# Substitutions in a nanobody against the growth inhibitor PemK

The target is PemK from Actinomycetes: MRGDVYVVPTTRGARGHEQRGPRLGVVVQADDLPLSTVVLAPTSRSAPPRIFRPEVQIAGERTCVLVEQLRTVDVGRLGPLVGHLDLADQRSVDLALELVLGLDRPGNG

The starting binder is a nanobody (VHH): QLQLVESGGGLVQAGGSMRLSCAASRNVRLLLAGWHRQAPGKQRELVAKIGSRGTAYADSVKGRFTISRDNTKNTVYLQMNSLKVEDTAVYYCAAAISRMLEDYWGQGTQVTVSS

Co-folded model of the target and the binder:
Amino acid sequence: MRGDVYVVPTTRGARGHEQRGPRLGVVVQADDLPLSTVVLAPTSRSAPPRIFRPEVQIAGERTCVLVEQLRTVDVGRLGPLVGHLDLADQRSVDLALELVLGLDRPGNG
Amino acid sequence: QLQLVESGGGLVQAGGSMRLSCAASRNVRLLLAGWHRQAPGKQRELVAKIGSRGTAYADSVKGRFTISRDNTKNTVYLQMNSLKVEDTAVYYCAAAISRMLEDYWGQGTQVTVSS
């Protein structure tokens, strides 16, 4: 579901295999697409805040959604569901996506 | 040097209204713009954002605050009605002005709501 937050496993480091905390991703793909993949925006608690990085609450923790770093993940690789963004946070993500994806231009104008 | 200049803050009694303005120092289009606030001892939080297709509001201000903009003046406004003591904070304007993912932040303006 759009706005759901999943644990996304790390893909491993060719530079070593450290035990890291889970990476989280916010589903930004539309509902009802019959696909085996899902588009997510990763989150970060350490990334610098920016107007296009919405600050949201996930499982009691404040974090940034990195809408400029979208990724596609096979649904079979998703970890547990850990949260769901409220409507205000989803709208904030939508506005940032419009900017980052260039969807904010008027038609002929 | 582009600057965002906030104005309109100050002291107001609870239940009152106040309008904040944020103007770009040059003639530039504000693409994604918004207001954040930081109360003493708290983290900065979103208040409102305005993009090309809509707005987003924090739940704590929805129905009381309205964000708008005037593209002919490169200015974003925050109309604050039914103010509460908990709205006391420094309010910061922020905006993106290009798709190069550059953003700008104002210096902040104090809003103090007295009971």

Numbering is sequential along each chain and follows no antibody scheme. On the target, the site includes a loop carrying Arg50, Ile51 and Phe52, and a helical stretch where Leu95 and Leu99 lie among the charged Arg91, Asp94 and Glu98. Target Asp104 follows in another loop. The nanobody meets this surface with all three of its binding loops, CDR1, CDR2 and CDR3.

All structures and effects described here are computational predictions, evaluated at the interface rather than measured.

## Round 1: Lys49→Gln and Ala56→Val

Predicted binding is improved by these two CDR2 substitutions. Binder Lys49 rests against target Ile51 and hydrogen-bonds to its backbone and to Ser92, whereas Gln49 only grazes Ile51 and Leu95. Binder Val56 keeps alanine's contact with target Arg91 and trades Ser92 for Leu95.

A larger nonpolar group beside that leucine may outweigh the lost hydrogen bonds, though the two effects cannot be separated. Both substitutions are carried forward.

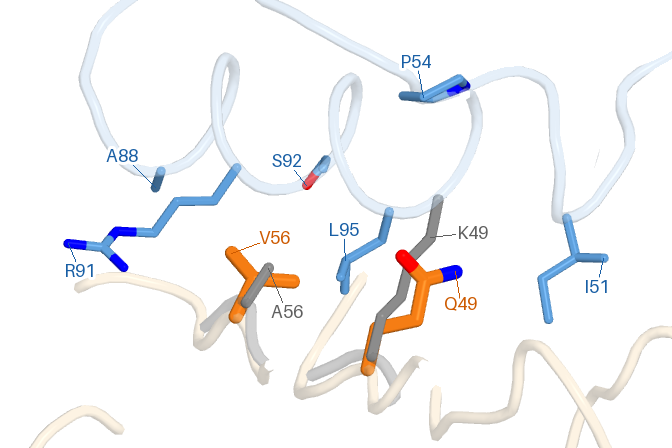
Lys49→Gln and Ala56→Val, with old side chains in gray, new ones in orange, and target residues including Ile51, Arg91, Ser92 and Leu95 in blue. Only one of the repeated predictions is pictured each time, with dashes for its possible hydrogen bonds; some don't hold up in repeat predictions, and the text doesn't count them.

## Round 2: Ala94→Ser and Leu101→Val

This CDR3 pair is expected to hurt relative to the best design so far. Binder position 94 only brushes target Ile51 with either side chain. Binder Leu101, however, lies against target Phe52, Leu99 and Val100, and valine gives these up for a faint contact with Arg50. The shorter side chain probably cannot reach the hydrophobic patch. Neither substitution is kept.

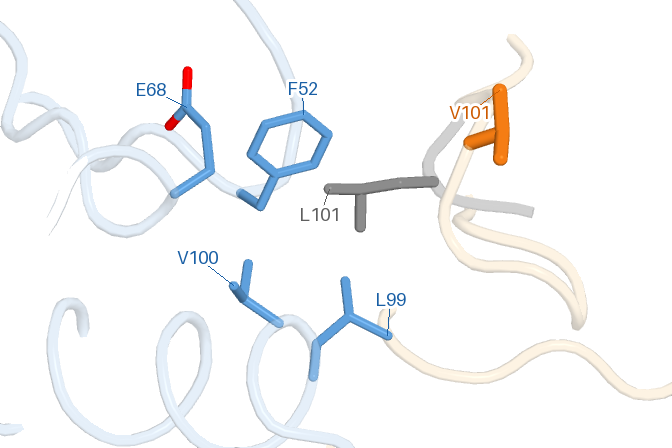
Leu101→Val beside target Phe52, Glu68, Leu99 and Val100.

## Round 3: Leu32→Arg and Gln49→Val

Predicted affinity decreases sharply, and the pair is dropped. In CDR1, Leu32 nestles among target Ile51, Leu95 and Leu99, while binder Gln49 makes only marginal contact. The variant cannot be placed reliably on the target, so its contacts are unknown. One plausible cause is the cost of burying a charged arginine among nonpolar side chains.

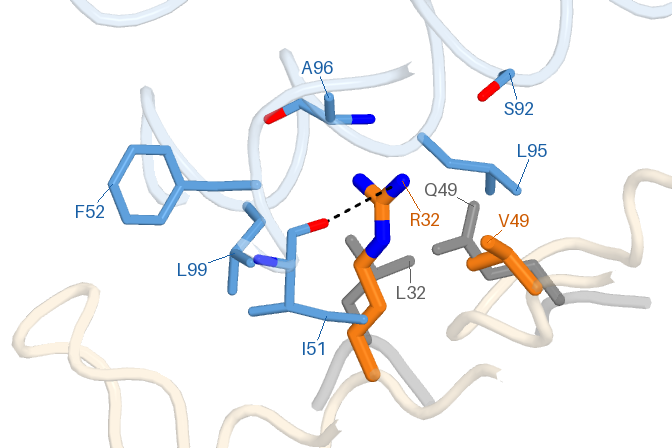
Leu32→Arg and Gln49→Val with target Ile51, Phe52, Leu95 and Leu99.

## Round 4: Leu32→Val

Computed binding goes down steeply with this single substitution, and again no dependable bound structure emerges. Valine is nonpolar but one carbon shorter than leucine, and it branches closer to the backbone. Bridging target Ile51, Leu95 and Leu99 therefore seems to take a particular reach and shape as well as hydrophobicity. The binder keeps Leu32.

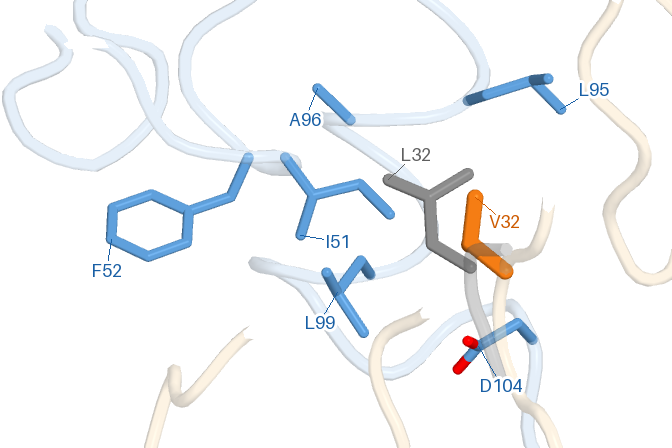
Leu32→Val among target Ile51, Phe52, Leu95 and Leu99.

## Round 5: Arg53→Ile and Asp103→Glu

Predicted binding is essentially unchanged. In CDR2, Arg53 contacts target Glu98 and shares a backbone hydrogen bond with it; isoleucine loses that bond but spreads across Asp94, Leu95 and Glu98. In CDR3, Glu103 preserves aspartate's salt bridge to target Arg50 and its hydrogen bond to the Ile51 backbone.

Losses elsewhere, including binder Leu32's contact with target Ile51, may offset any gain. The best design so far stays as it is.

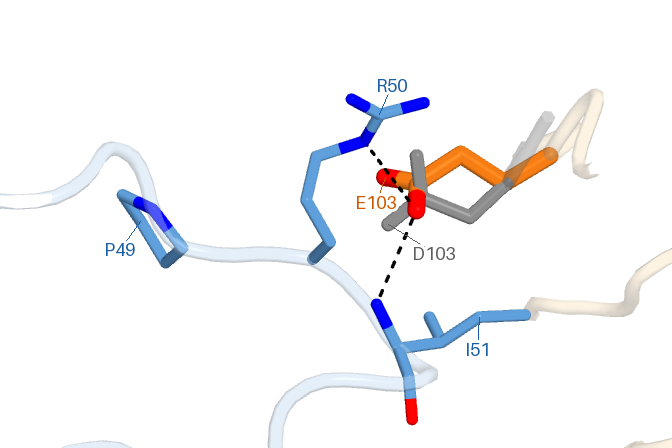
Asp103→Glu next to target Pro49, Arg50 and Ile51.

## Round 6: Gly54→Arg and Leu101→Val

The combination is computed to be unfavorable and is set aside. Gly54 in CDR2 hardly reaches target Leu95, while arginine lies against it and forms salt bridges with Asp94 and Glu98. Yet binder Ser52 loses a hydrogen bond to target Glu98, and binder Arg53 no longer packs against that residue. Binder Val101 retains only Phe52 of leucine's target partners. The new salt bridges apparently do not repay these losses.

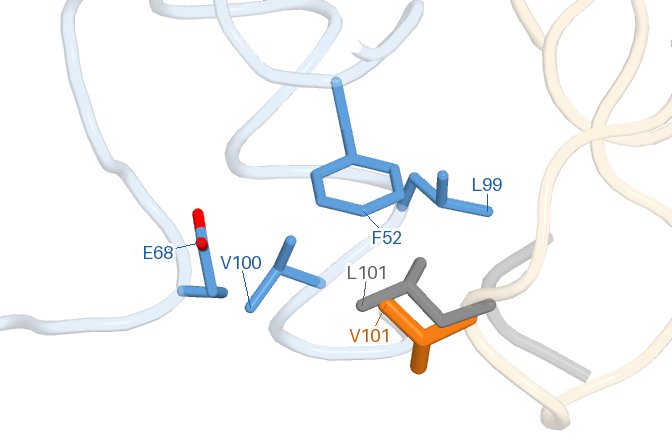
Leu101→Val shown with target Phe52, Glu68, Leu99 and Val100.

## Round 7: Gly51→Ala

Predicted affinity increases. Gly51 in CDR2 scarcely meets target Leu95, but alanine's methyl group settles against it, although binder Ser52 loses contact with target Asp104. The methyl probably fills a small hydrophobic gap, and alanine may also make the loop less flexible. Ala51 joins the best design so far.

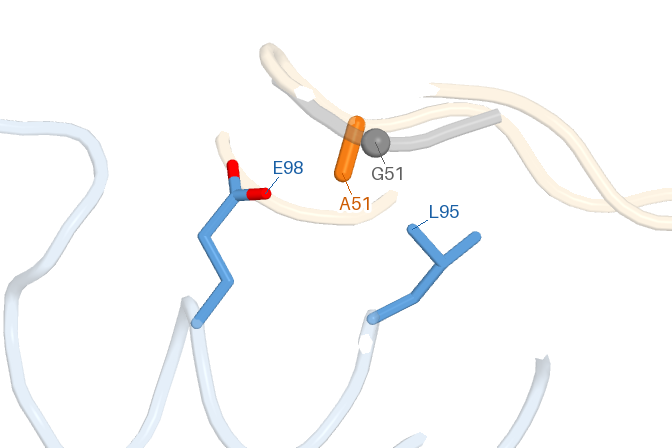
Gly51→Ala near target Leu95 and Glu98.

## Round 8: Asp103→Ser

This substitution is expected to hurt badly. Serine at binder position 103 still touches target Ile51 and hydrogen-bonds to its backbone, but both the packing and the salt bridge with Arg50 disappear. Since glutamate keeps those interactions in round 5 with no net penalty, a negative charge within reach of Arg50 appears to be what matters. Asp103 stays in the binder.

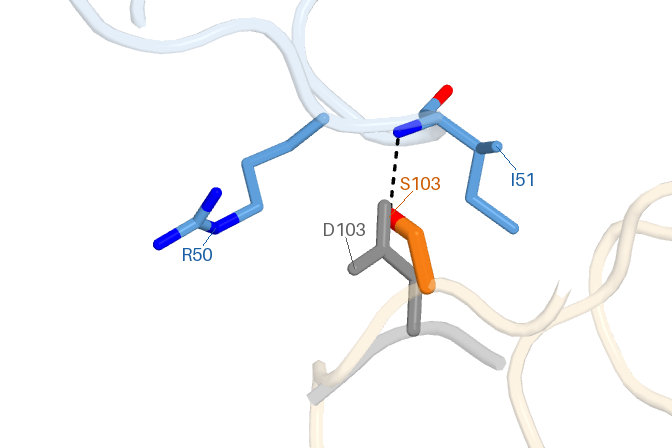
Asp103→Ser beside target Arg50 and Ile51.

## Round 9: Leu31→Asn and Arg53→Ile

Computed binding goes up. In CDR1, Asn31 maintains leucine's contact with target Leu99, and its polar amide allows hydrogen bonds to both the side chain and backbone of Asp104. Binder Ile53 exchanges arginine's hydrogen bonds with target Glu98 and Leu103 for packing along Asp94, Leu95 and Glu98. Elsewhere, binder Arg29 closes onto target Asp104, and binder Ala94 and Ala96 onto target Ile51.

Ile53 brings no net gain in round 5, which points toward Asn31, but the accompanying changes differ and neither is tested alone. Both are carried forward.

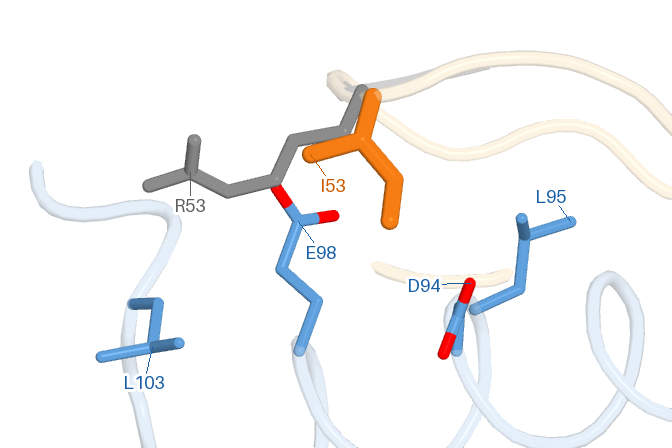
Arg53→Ile with target Asp94, Leu95, Glu98 and Leu103.

## Round 10: Arg29→Gly and Leu101→Ile

Predicted binding is greatly reduced, and the modelled complex is too uncertain to interpret. Glycine removes the CDR1 side chain that forms a salt bridge with target Asp104. Isoleucine shifts the branch point of binder Leu101, which at this stage rests on target Phe52 and Glu68. Either change could be responsible, and neither is kept.

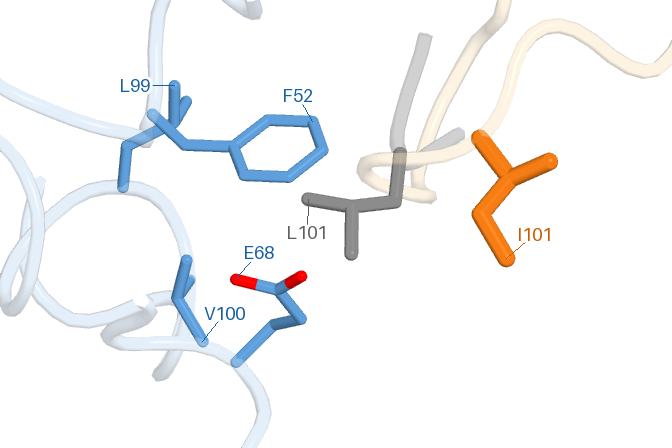
Leu101→Ile near target Phe52, Glu68, Leu99 and Val100.

## Round 11: Ala95→Val and Glu102→Val

These CDR3 substitutions leave predicted affinity about level. Before and after, binder position 95 only skims target Ile51, and position 102 only skims target Phe52. Extra hydrophobic bulk seems to offer little where it makes no closer contact. The pair is not adopted.

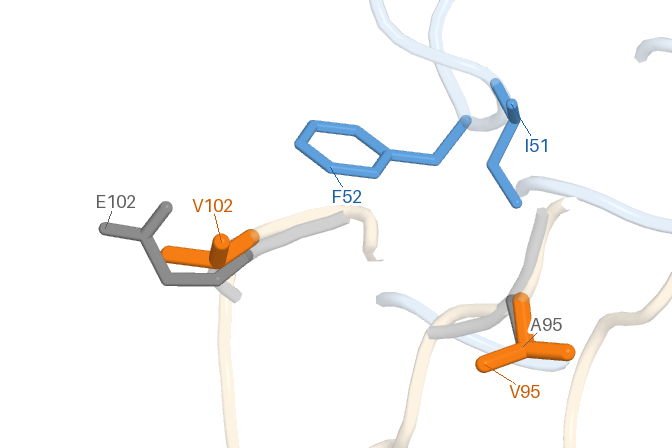
Ala95→Val and Glu102→Val with target Ile51 and Phe52.

## Round 12: Ile53→Asn and Val56→Lys

Together these are computed to be strongly unfavorable. Binder Asn53 still contacts target Leu95 and Glu98, and it adds backbone hydrogen bonds with Asp94 and Glu98. Binder Lys56 leaves valine's target partners, Arg91 and Leu95, to hydrogen-bond with Ser92.

The added bonds probably fail to replace the nonpolar cover over Leu95, and lysine also brings a positive charge near Arg91. The binder retains Ile53 and Val56.

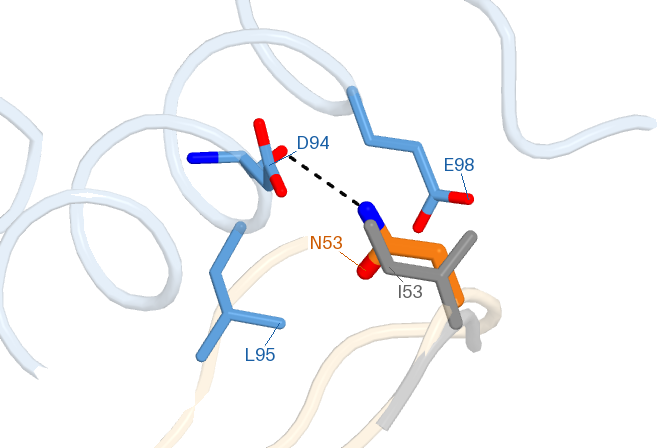
Ile53→Asn alongside target Asp94, Leu95 and Glu98.

## Round 13: Leu32→Trp and Glu102→Leu

Computed binding goes down by a wide margin. Binder Trp32 keeps leucine's target partners, now Ile51, Phe52, Leu95 and Leu99, while adding Ala96 and a hydrogen bond to the Leu95 backbone. Binder position 102 remains peripheral, shifting from target Phe52 toward Arg50.

Despite some further gains elsewhere, target Asp104 loses its salt bridge with binder Arg29 and a hydrogen bond with binder Asn31. The bulky ring may push CDR1 out of position. Both substitutions are discarded.

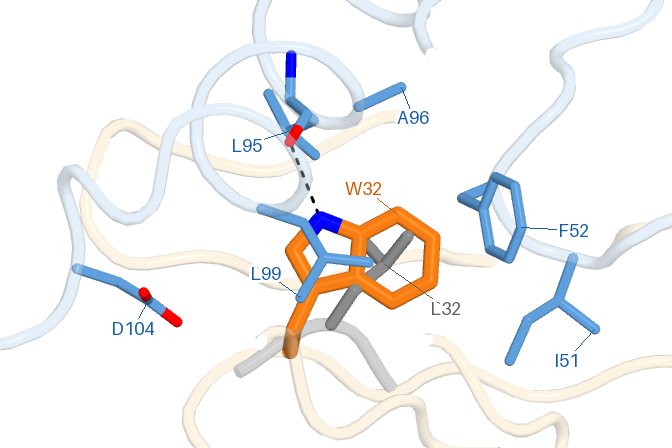
Leu32→Trp among target Ile51, Phe52, Leu95, Ala96, Leu99 and Asp104.

## Round 14: Ala95→Gly

This substitution is computed to be roughly neutral. Like alanine, glycine at binder position 95 makes only glancing contact with target Ile51. Together with round 11, this suggests that the side chain here contributes little to the interface. The best design so far keeps alanine.

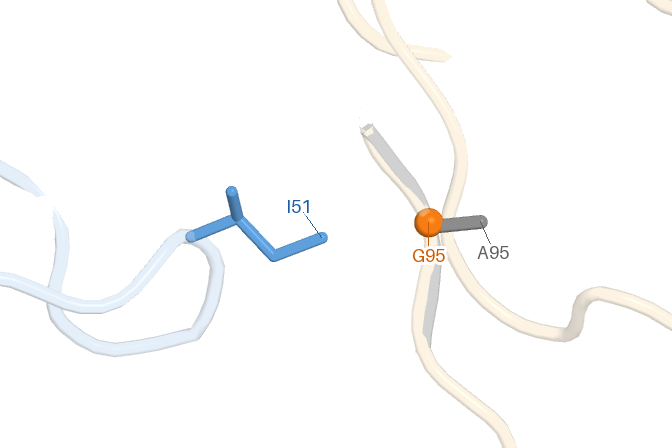
Ala95→Gly next to target Ile51.

## Round 15: Gln49→Lys and Ala51→Gly

Predicted affinity decreases markedly when these two starting residues return. Binder Gln49 by now hydrogen-bonds to the backbone of target Ile51, whereas lysine makes only loose contacts. Binder Gly51 gives up the packing against target Leu95, and contacts from CDR1 and CDR3 loosen too.

Round 7 suggests that the missing methyl explains part of the drop, while lysine's share is uncertain. Neither reversal is kept.

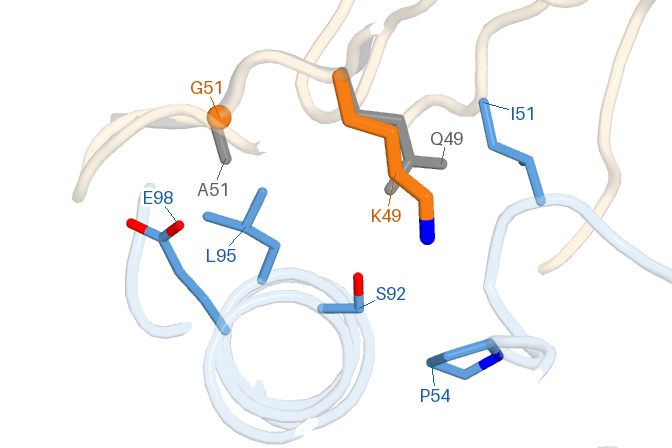
Gln49→Lys and Ala51→Gly with target Ile51, Pro54, Ser92, Leu95 and Glu98.

## Round 16: Leu32→Arg and Glu102→Arg

The two arginines are expected to hurt severely, and no trustworthy arrangement of the complex is found. Binder Glu102 is only at the fringe of target Phe52, while binder Leu32 sits within the hydrophobic patch. As in round 3, a charge at position 32 is the likelier cause, though it is not isolated. The pair is dropped.

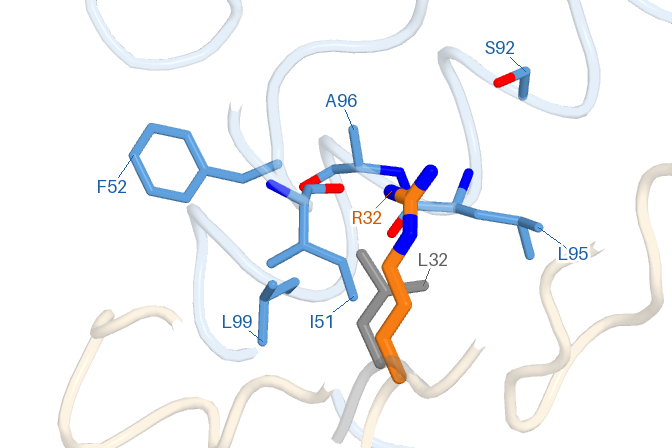
Leu32→Arg beside target Ile51, Phe52, Leu95 and Leu99.

## The resulting design

The best design overall comes from round 9: QLQLVESGGGLVQAGGSMRLSCAASRNVRLNLAGWHRQAPGKQRELVAQIASIGTVYADSVKGRFTISRDNTKNTVYLQMNSLKVEDTAVYYCAAAISRMLEDYWGQGTQVTVSS

It carries Leu31→Asn, Lys49→Gln, Gly51→Ala, Arg53→Ile and Ala56→Val. Its predicted binding is far better than that of the starting nanobody, and its interface is modelled with confidence.

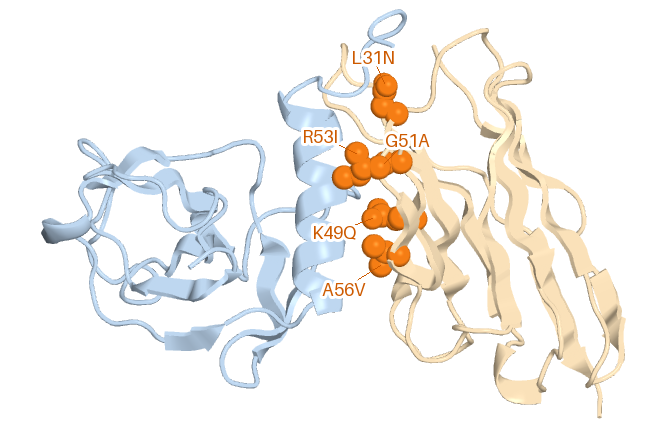
The whole final complex, with the target in pale blue, the binder in pale orange, and side chains that differ from the start as orange spheres.

## What PemK wants from a binder

The predictions favor well-fitted nonpolar side chains over target Ile51, Phe52, Leu95 and Leu99. Binder Leu32 spans this patch, and variants with valine, tryptophan or arginine there all fare far worse. Binder Ala51, Ile53 and Val56 surround target Leu95, while leucine is the preferred residue at binder position 101, against target Phe52.

Around this core, they favor matched polar partners. Binder position 103 needs an acidic side chain for target Arg50. Binder Arg29 and Asn31 supply a positive charge and hydrogen bonds for target Asp104, and binder Gln49 and Ser52 hydrogen-bond to the target's Ile51 backbone and Glu98, respectively.

The predictions argue against putting charge into the hydrophobic patch, shortening the leucines that reach it, or gaining new contacts at the expense of established ones. The changes tried at binder positions 95 and 102, on the edge of the interface, show no predicted benefit.